Student: The target is the HRDC domain-containing protein from Paenibacillus: TGGSSGRRDRSRVRDLSPSAVNETVFEQLRLIRRELAGREHVPSYIIFNDATLREMSVVCPQTEAEMLRVKGVGEVKYRKYGKPFLEFFQNEM

The starting antibody Fv, numbered sequentially along each chain, is: VH: EVKLVESGGGLVKPGGSLKLSCAASGFIFAVAHMSWVRQTADKRLEWVASILFVGKIDYSGSVKGRFTISRDIARNILYLQMSSLRSEDTAMYYCARLALGYYYLEYWGQGTLVTVSA VL: DVVVTQTPLSLPVSLGDQASISCRSSQSLLDSFGDNLLEWYLQKPGQSPKLLIYKASNRFSGVPDRFSGSGSGTDFTLKISRVEAEDLGVYYCFQSLHLPLTFGGGTKLEIK

Predicted complex (target, then binder):
């Protein structure tokens, strides 16, 4: 993993092609999802599907407004499950 | 099944130190928020400290500067290092797993008793 | 600091009675998600506390439906529709929105 060098804005500006960084973030998001799904007693895709988590890993949202603009993140799902994912970005990215 | 087991309590003199441990299982510890809460002899409950999975730490004002919360993620252990102990720190100390993304306590351990007495 | 105040301090009941416990917060517990971050715990004699109700009105896993929570903002109530012997102990409300996190002083539910 090469660590994150991305900026926090609505359109992600890439100085490099950081696919290794995106994969590391994606795997952390999948870990959060796995724990949530276990606690909620639902399949993982009920939380957020992989496409949505990959979009999060690209956008790196820092605010509620940014998270709600991520493709696959609607207000209902965000209210139910979004908090630990936003918390991850606010403290790790 | 979630299991939390505290240990390390005992009798200590004022000004002394003690380190509590909480062995955790039944969940992914690396993505868990954890807290210490204590209960005094009069049955009042007091939040002591929290550590979020991202490493953010918060302390109650009564222990800030004297207690340190930490964890060993590889071994699934939560710690509370207590220093400069006072008689008012006498309590049953519980570790707890919080709801993910929140500060409310879903599961509590059995507790470990700390007595601070001359 | 947010103060949460429970009433009554002691609640003597007969088995089968309805019981009601009040918790009032010095500040609103409504978060930006629309959730009221007020919890109820029960500590039975000789045991650690256990979660009953989270986010004001949601029963935690395994909690019987005779327990219900209600309220919003600053005023909250826990009701037990038919008290059973296993329900005896000390009930605590807890606000989980504002640091420092704070518990109510407890309500002892006991047989009269």
């Amino acid at each position: 993993t090469g660590g994150s060098s991305g900026r926090r804005d609505r359109s992600r500006v890439r100085d490099l092609s950081p696919s290794a960084v995106n994969e590391t973030v994606f795997e952390q998001l999948r870990l959060i999802r796995r724990e949530l799904a276990g606690r909620e007693h639902v399949p993982s895709y009920i939380i957020f599907n992989d496409a949505t988590l990959r979009e999060m890993s690209v956008v790196c949202p820092q605010t509620e407004a940014e998270m709600l603009r991520v493709k696959g993140v609607g207000e209902v799902k965000y209210r139910k499950y979004g908090k630990p994912f936003l918390e991850f970005f606010q403290n790790e990215m | 099944e979630v299991k939390l087991v505290e240990s390390g309590g005992g009798l200590v003199k004022p000004g002394g130190s003690l380190k509590l441990s909480c062995a955790a299982s039944g969940f992914i510890f690396a993505v868990a928020h954890m807290s210490w809460v204590r209960q005094t002899a009069d049955k009042r409950l007091e939040w002591v400290a929290s550590i979020l999975f991202v490493g953010k730490i918060d302390y109650s004002g009564s222990v800030k500067g004297r207690f340190t919360i930490s964890r060993d993620i590889a071994r699934n252990i939560l710690y509370l290092q207590m220093s400069s102990l006072r008689s008012e720190d006498t309590a049953m100390y519980y570790c707890a797993r919080l709801a993910l993304g929140y500060y409310y306590l879903e599961y509590w351990g059995q507790g470990t008793l700390v007595t601070v007495s001359a | 600091d947010v103060v949460v105040t429970q009433t009554p301090l002691s609640l003597p009941v007969s088995l089968g009675d309805q019981a009601s416990i009040s918790c009032r917060s010095s500040q609103s517990l409504l978060d930006s998600f629309g959730d009221n971050l007020l919890e109820w715990y029960l500590q039975k004699p000789g045991q650690s506390p256990k979660l009953l109700i989270y986010k004001a009105s949601n029963r935690f896993s395994g909690v019987p439906d005779r327990f219900s929570g209600s309220g919003s903002g600053t005023d909250f109530t826990l009701k037990i529709s038919r008290v059973e012997a296993e329900d005896l102990g000390v009930y605590y409300c807890f606000q989980s929105l504002h640091l420092p996190l704070t518990f109510g002083g407890g309500t002892k539910l006991e047989i009269k």

Tutor: All structures and outcomes here are model predictions, untested by experiment.

Student: Do H:isoleucine 28 to proline and L:phenylalanine 33 to leucine make a better or a worse binder?

Tutor: A far worse one is predicted. In the template, our best design so far, H:Ile28 lies against target Leu31, Arg34 and Glu35, and L:Phe33 against target Tyr78, Arg79 and Lys83. Residues without a chain prefix are always the target's. The mutant has no reliable pose, and either mutation could be responsible.

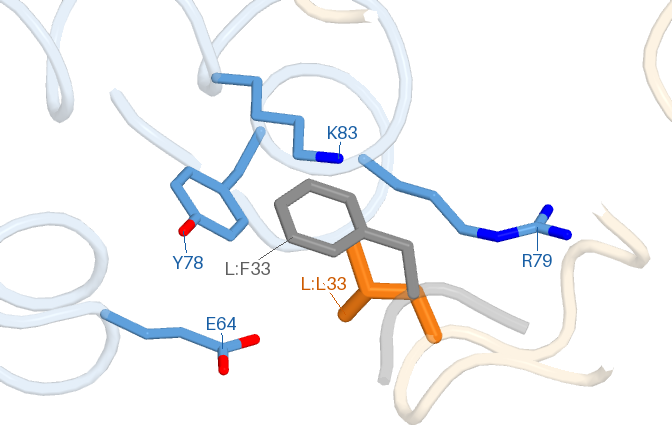
L:phenylalanine 33 to leucine, overlaid on the template's pose near Tyr78, Arg79 and Lys83, with the old side chain gray, the new orange and target residues blue. Only one of the repeated predictions is pictured each time, with dashes for its possible hydrogen bonds; only those that persist from model to model count as bonds in the text.

Student: Do H:leucine 52 to arginine and H:leucine 98 to serine give the target a stronger partner?

Tutor: No, a much weaker one is expected. H:Leu52 only grazes Glu87, while the backbone of H:Leu98 hydrogen-bonds to Arg39. The mutant cannot be placed confidently, so new contacts offer no explanation.

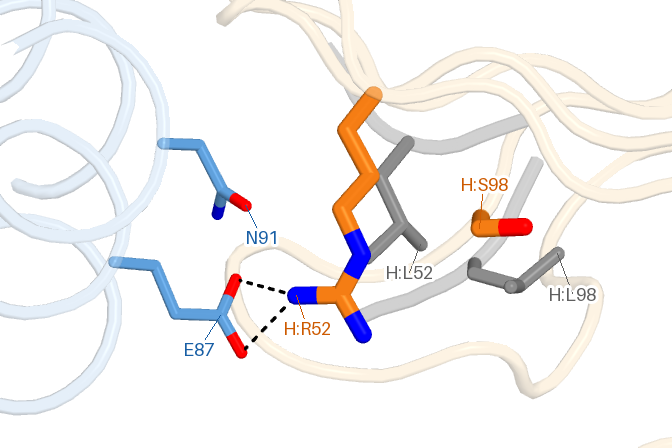
H:leucine 52 to arginine and H:leucine 98 to serine, with Glu87 and Asn91.

Student: Suppose we introduce H:phenylalanine 53 to isoleucine and H:leucine 100 to tyrosine. What happens to binding?

Tutor: It is predicted to weaken greatly, with no dependable pose. H:Phe53 covers Ile32, Pro84 and Phe88, and H:Leu100 meets Leu36 and Pro84. Shrinking one side chain or enlarging the other may spoil this hydrophobic fit.

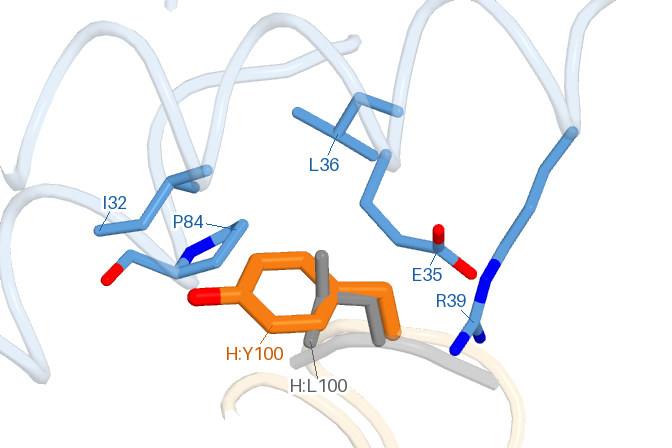
H:leucine 100 to tyrosine, overlaid on the template's pose near Leu36 and Pro84.

Student: Is H:leucine 52 to arginine alone better or worse?

Tutor: Better, by prediction, and it becomes the template. Where leucine hardly reaches Glu87, the long, positive arginine rests against it and forms a salt bridge. This suggests that H:Ser98 was the problem in the earlier pair.

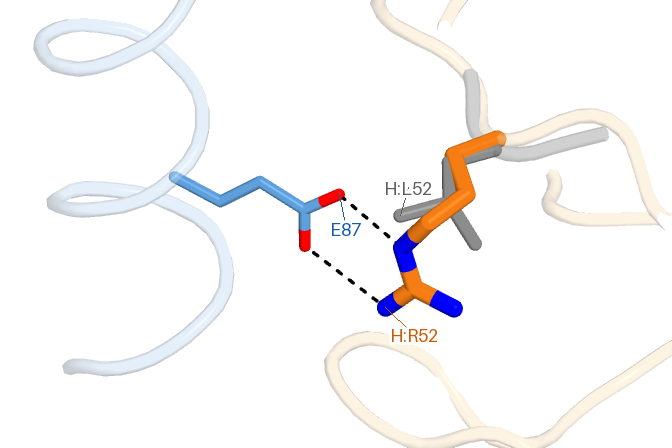
H:leucine 52 to arginine, with Glu87.

Student: Does H:arginine 52 to phenylalanine give a stronger partner?

Tutor: No, the model favors the template. The ring touches Glu87 but cannot pair with its charge, which probably matters. New contacts appear elsewhere, but the salt bridge from L:Asp31 to Lys83 also disappears.

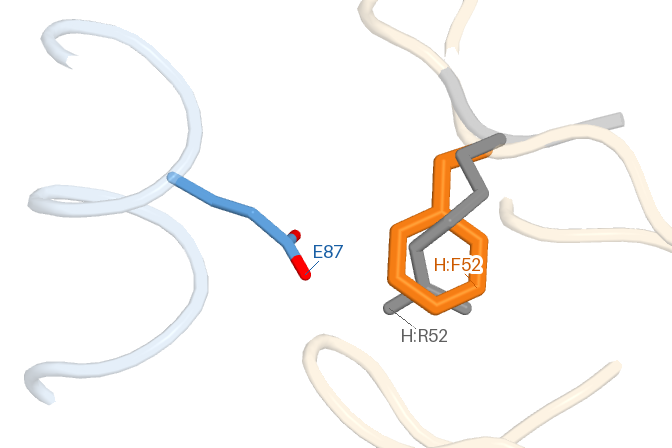
H:arginine 52 to phenylalanine, with Glu87.

Student: What would H:leucine 98 to methionine do?

Tutor: Predicted binding falls sharply. The backbone bond to Arg39 survives and H:Leu100 gains contacts, but H:Ile28 loses Leu31, H:Phe53 loses Pro84 and H:Val54 loses Glu87. Leucine may support the shape of the CDR-H3 loop in a way that neither methionine nor serine does.

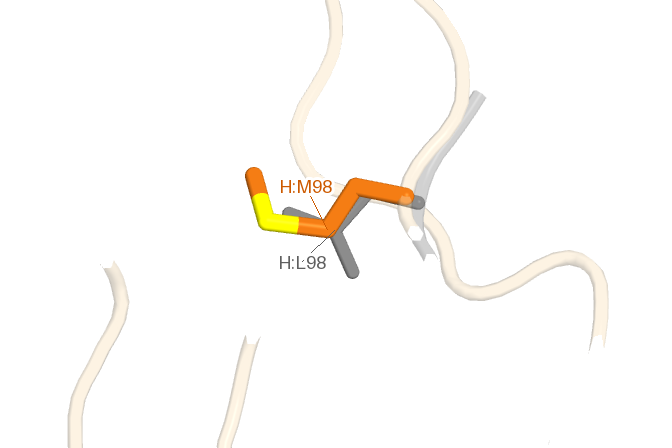
H:leucine 98 to methionine, with no target residue close enough to draw.

Student: Are H:histidine 33 to aspartate and H:glutamate 106 to aspartate better or worse?

Tutor: The pair is computed to be better, and both enter the template. The shorter H:Asp106 keeps the salt bridge to Arg39. H:Asp33 puts a negative charge near Glu87, which histidine only brushed, and H:Phe53 loses Pro84. These contacts do not explain the gain.

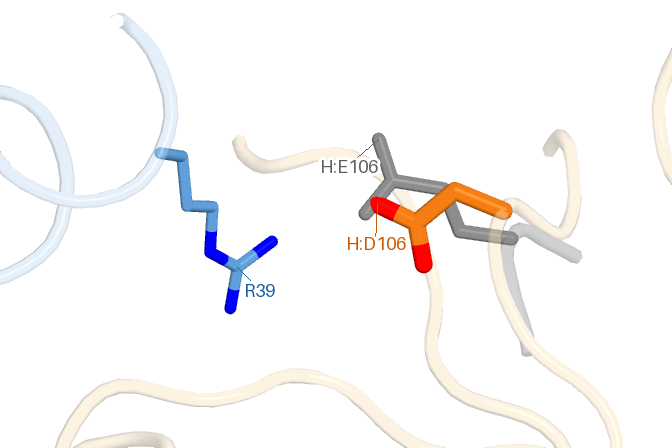
H:glutamate 106 to aspartate, with Arg39.

Student: Does L:aspartate 31 to glycine make a stronger partner?

Tutor: No, a weaker one is predicted. Aspartate forms a salt bridge with Lys83, whereas glycine has no side chain and makes no lasting contact. The lost charge pair is the likely cost.

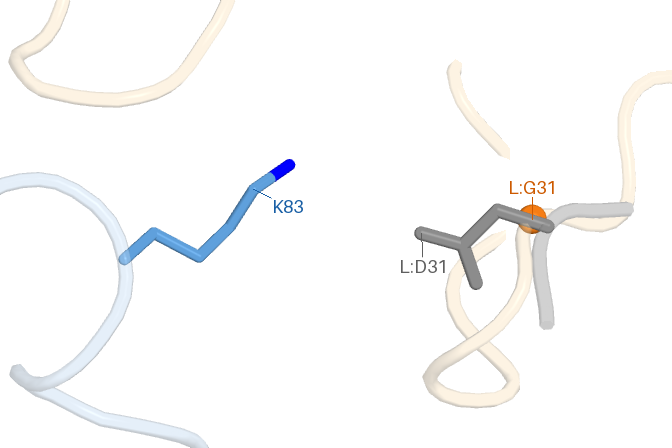
L:aspartate 31 to glycine, with Lys83.

Student: Suppose we try H:isoleucine 28 to leucine with H:arginine 97 to glutamate?

Tutor: Binding is expected to weaken greatly. H:Leu28 keeps the backbone hydrogen bond to Glu35 but loses the packing against Leu31, Arg34 and Glu35. H:Arg97 pairs with Glu35 while sitting near the positive Arg39; glutamate reverses that, pairing with Arg39 beside the negative Glu35. Either change could do the harm.

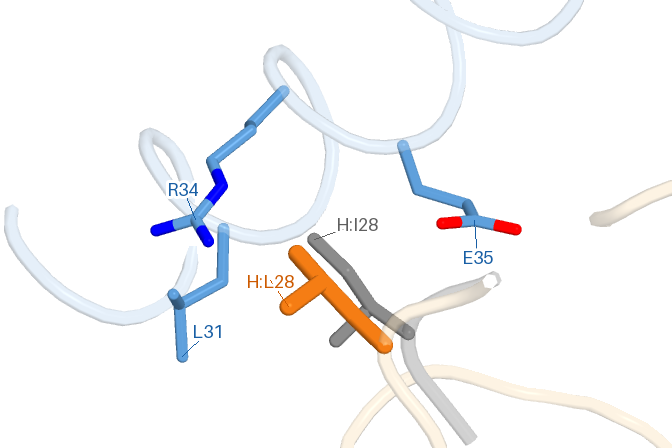
H:isoleucine 28 to leucine, with Leu31, Arg34 and Glu35.

Student: Do H:valine 54 to threonine and L:phenylalanine 33 to glutamate make it better or worse?

Tutor: Far worse in the model. H:Thr54 keeps Asn91 but trades Glu87 for Glu92. L:Glu33 retains a backbone bond to Arg79, yet loses the ring's packing on Glu64, Tyr78, Arg79 and Lys83, and brings like charge near Glu64. That looks costly, though threonine may contribute.

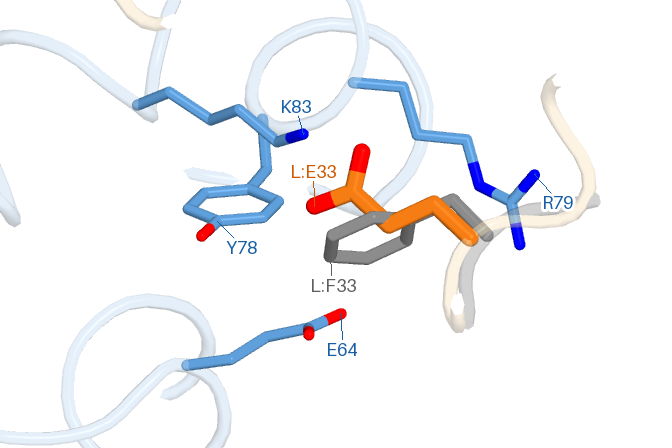
L:phenylalanine 33 to glutamate, with the template overlaid on the new pose near Glu64, Tyr78, Arg79 and Lys83.

Student: Does H:phenylalanine 27 to isoleucine give a stronger partner?

Tutor: No, predicted binding is much weaker. Phenylalanine scarcely meets Glu35, and isoleucine has no stable contact. However, neighboring H:Ile28 loses its hold on Arg34 and Glu35, including the hydrogen bond, so the ring probably positions CDR-H1.

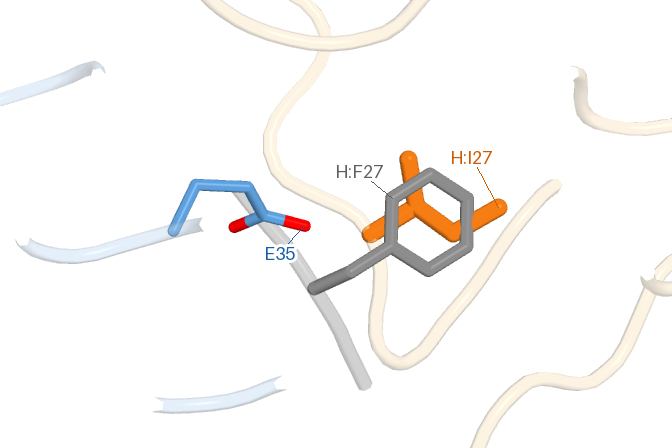
H:phenylalanine 27 to isoleucine, with Glu35.

Student: What happens with H:aspartate 58 to serine and H:tyrosine 102 to aspartate?

Tutor: Binding is predicted to improve, and both join the template. H:Tyr102 simply leans on Lys83, while aspartate forms a salt bridge with it. H:Phe53 regains Pro84, though L:Lys55 now sits near the like-charged Lys83. Neither residue at H:58 contacts the target steadily. The salt bridge is a plausible cause, but is not isolated.

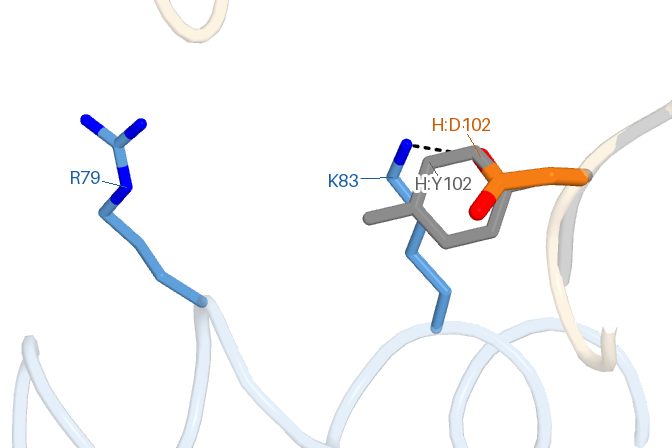
H:tyrosine 102 to aspartate, with Arg79 and Lys83.

Student: Is H:arginine 52 to asparagine better or worse?

Tutor: Far worse, the model says. A neutral hydrogen bond replaces the salt bridge to Glu87, H:Val54 loses Glu87, and H:Leu100 loses Arg39. Since arginine also beats leucine and phenylalanine, positive charge with a long reach seems important here.

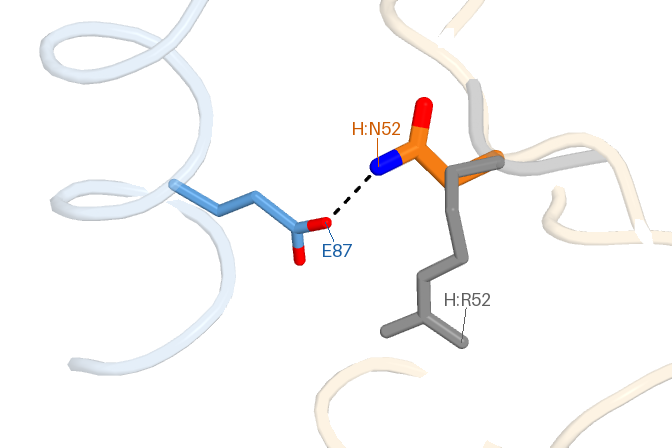
H:arginine 52 to asparagine, with Glu87.

Student: Do H:valine 54 to tyrosine and L:aspartate 35 to asparagine give a stronger partner?

Tutor: No, a weaker one is expected. Tyrosine touches Glu87 and Asn91 as valine does, but neutral L:Asn35 gives up the salt bridge to Arg79. Among other shifts, L:Phe33 loses its backbone bond to Arg79 and H:Phe53 loses Pro84. The missing charge may matter, but the two effects cannot be separated.

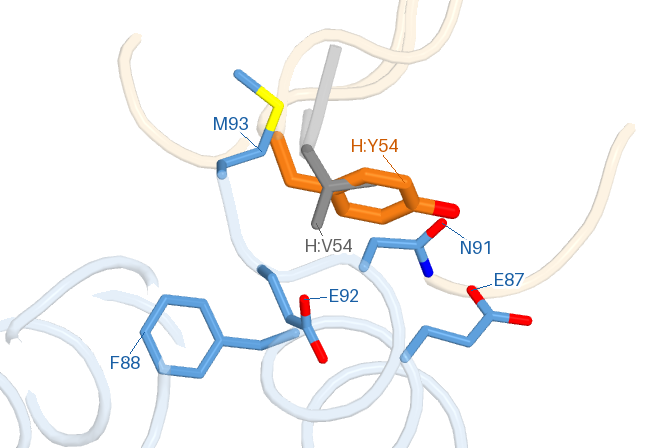
H:valine 54 to tyrosine, with Glu87, Asn91 and Glu92.

Student: Suppose we introduce H:phenylalanine 27 to arginine?

Tutor: Binding would probably weaken greatly. Although the original residue lies near the acidic Glu35, the arginine design finds no convincing pose. As with isoleucine, removing the ring may unsettle the loop.

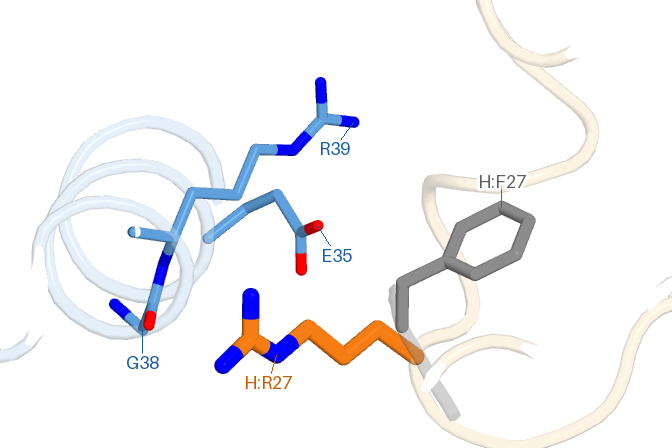
H:phenylalanine 27 to arginine, overlaid on the template's pose near Glu35 and Arg39.

Student: Are H:isoleucine 28 to valine and H:leucine 100 to valine better or worse?

Tutor: Far worse by prediction, with no trustworthy pose. H:Ile28 meets Leu31, Arg34 and Glu35, and H:Leu100 spans Glu35, Leu36, Arg39 and Pro84. The shorter valine may fall short at either site.

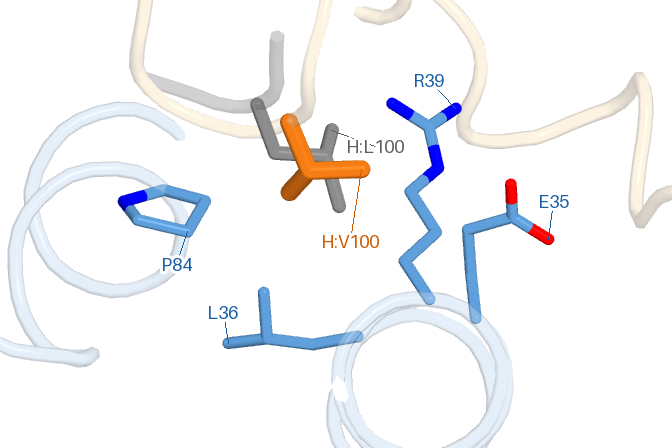
H:leucine 100 to valine, with Glu35, Leu36, Arg39 and Pro84.

Student: Which design is best overall?

Tutor: The one carrying H:Arg52, H:Asp33, H:Asp106, H:Ser58 and H:Asp102. It is predicted to bind far better than the start, with a confidently modelled interface: VH: EVKLVESGGGLVKPGGSLKLSCAASGFIFAVADMSWVRQTADKRLEWVASIRFVGKISYSGSVKGRFTISRDIARNILYLQMSSLRSEDTAMYYCARLALGDYYLDYWGQGTLVTVSA VL: DVVVTQTPLSLPVSLGDQASISCRSSQSLLDSFGDNLLEWYLQKPGQSPKLLIYKASNRFSGVPDRFSGSGSGTDFTLKISRVEAEDLGVYYCFQSLHLPLTFGGGTKLEIK

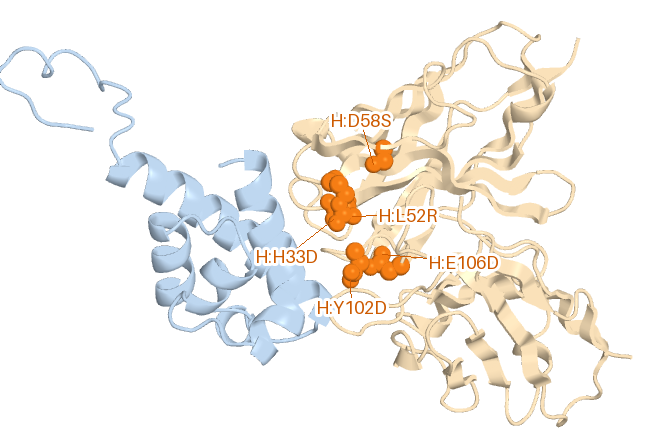
The whole final complex, with the target pale blue, the binder pale orange and side chains differing from the start as orange spheres.

Student: What does this target want from a binder?

Tutor: The predictions favor hydrophobic contact with its helices: H:Ile28 and H:Val31 around Leu31, H:Phe53 on Ile32, Pro84 and Phe88, H:Leu100 on Leu36 and Pro84, and L:Phe33 on Tyr78. Every design changing H:Ile28, H:Phe53, H:Leu100 or L:Phe33 fares much worse, though always with two mutations at once.

They also favor matching charges: H:Arg52 for Glu87, H:Arg97 for Glu35, H:Asp106 for Arg39, L:Asp35 for Arg79, and L:Asp31 and H:Asp102 for Lys83. Single mutations support H:Arg52 and L:Asp31 most directly.

The predictions argue against removing those charges, reshaping the hydrophobic contacts, or replacing H:Phe27 and H:Leu98, whose side chains hardly touch the target but appear to hold the loops in place.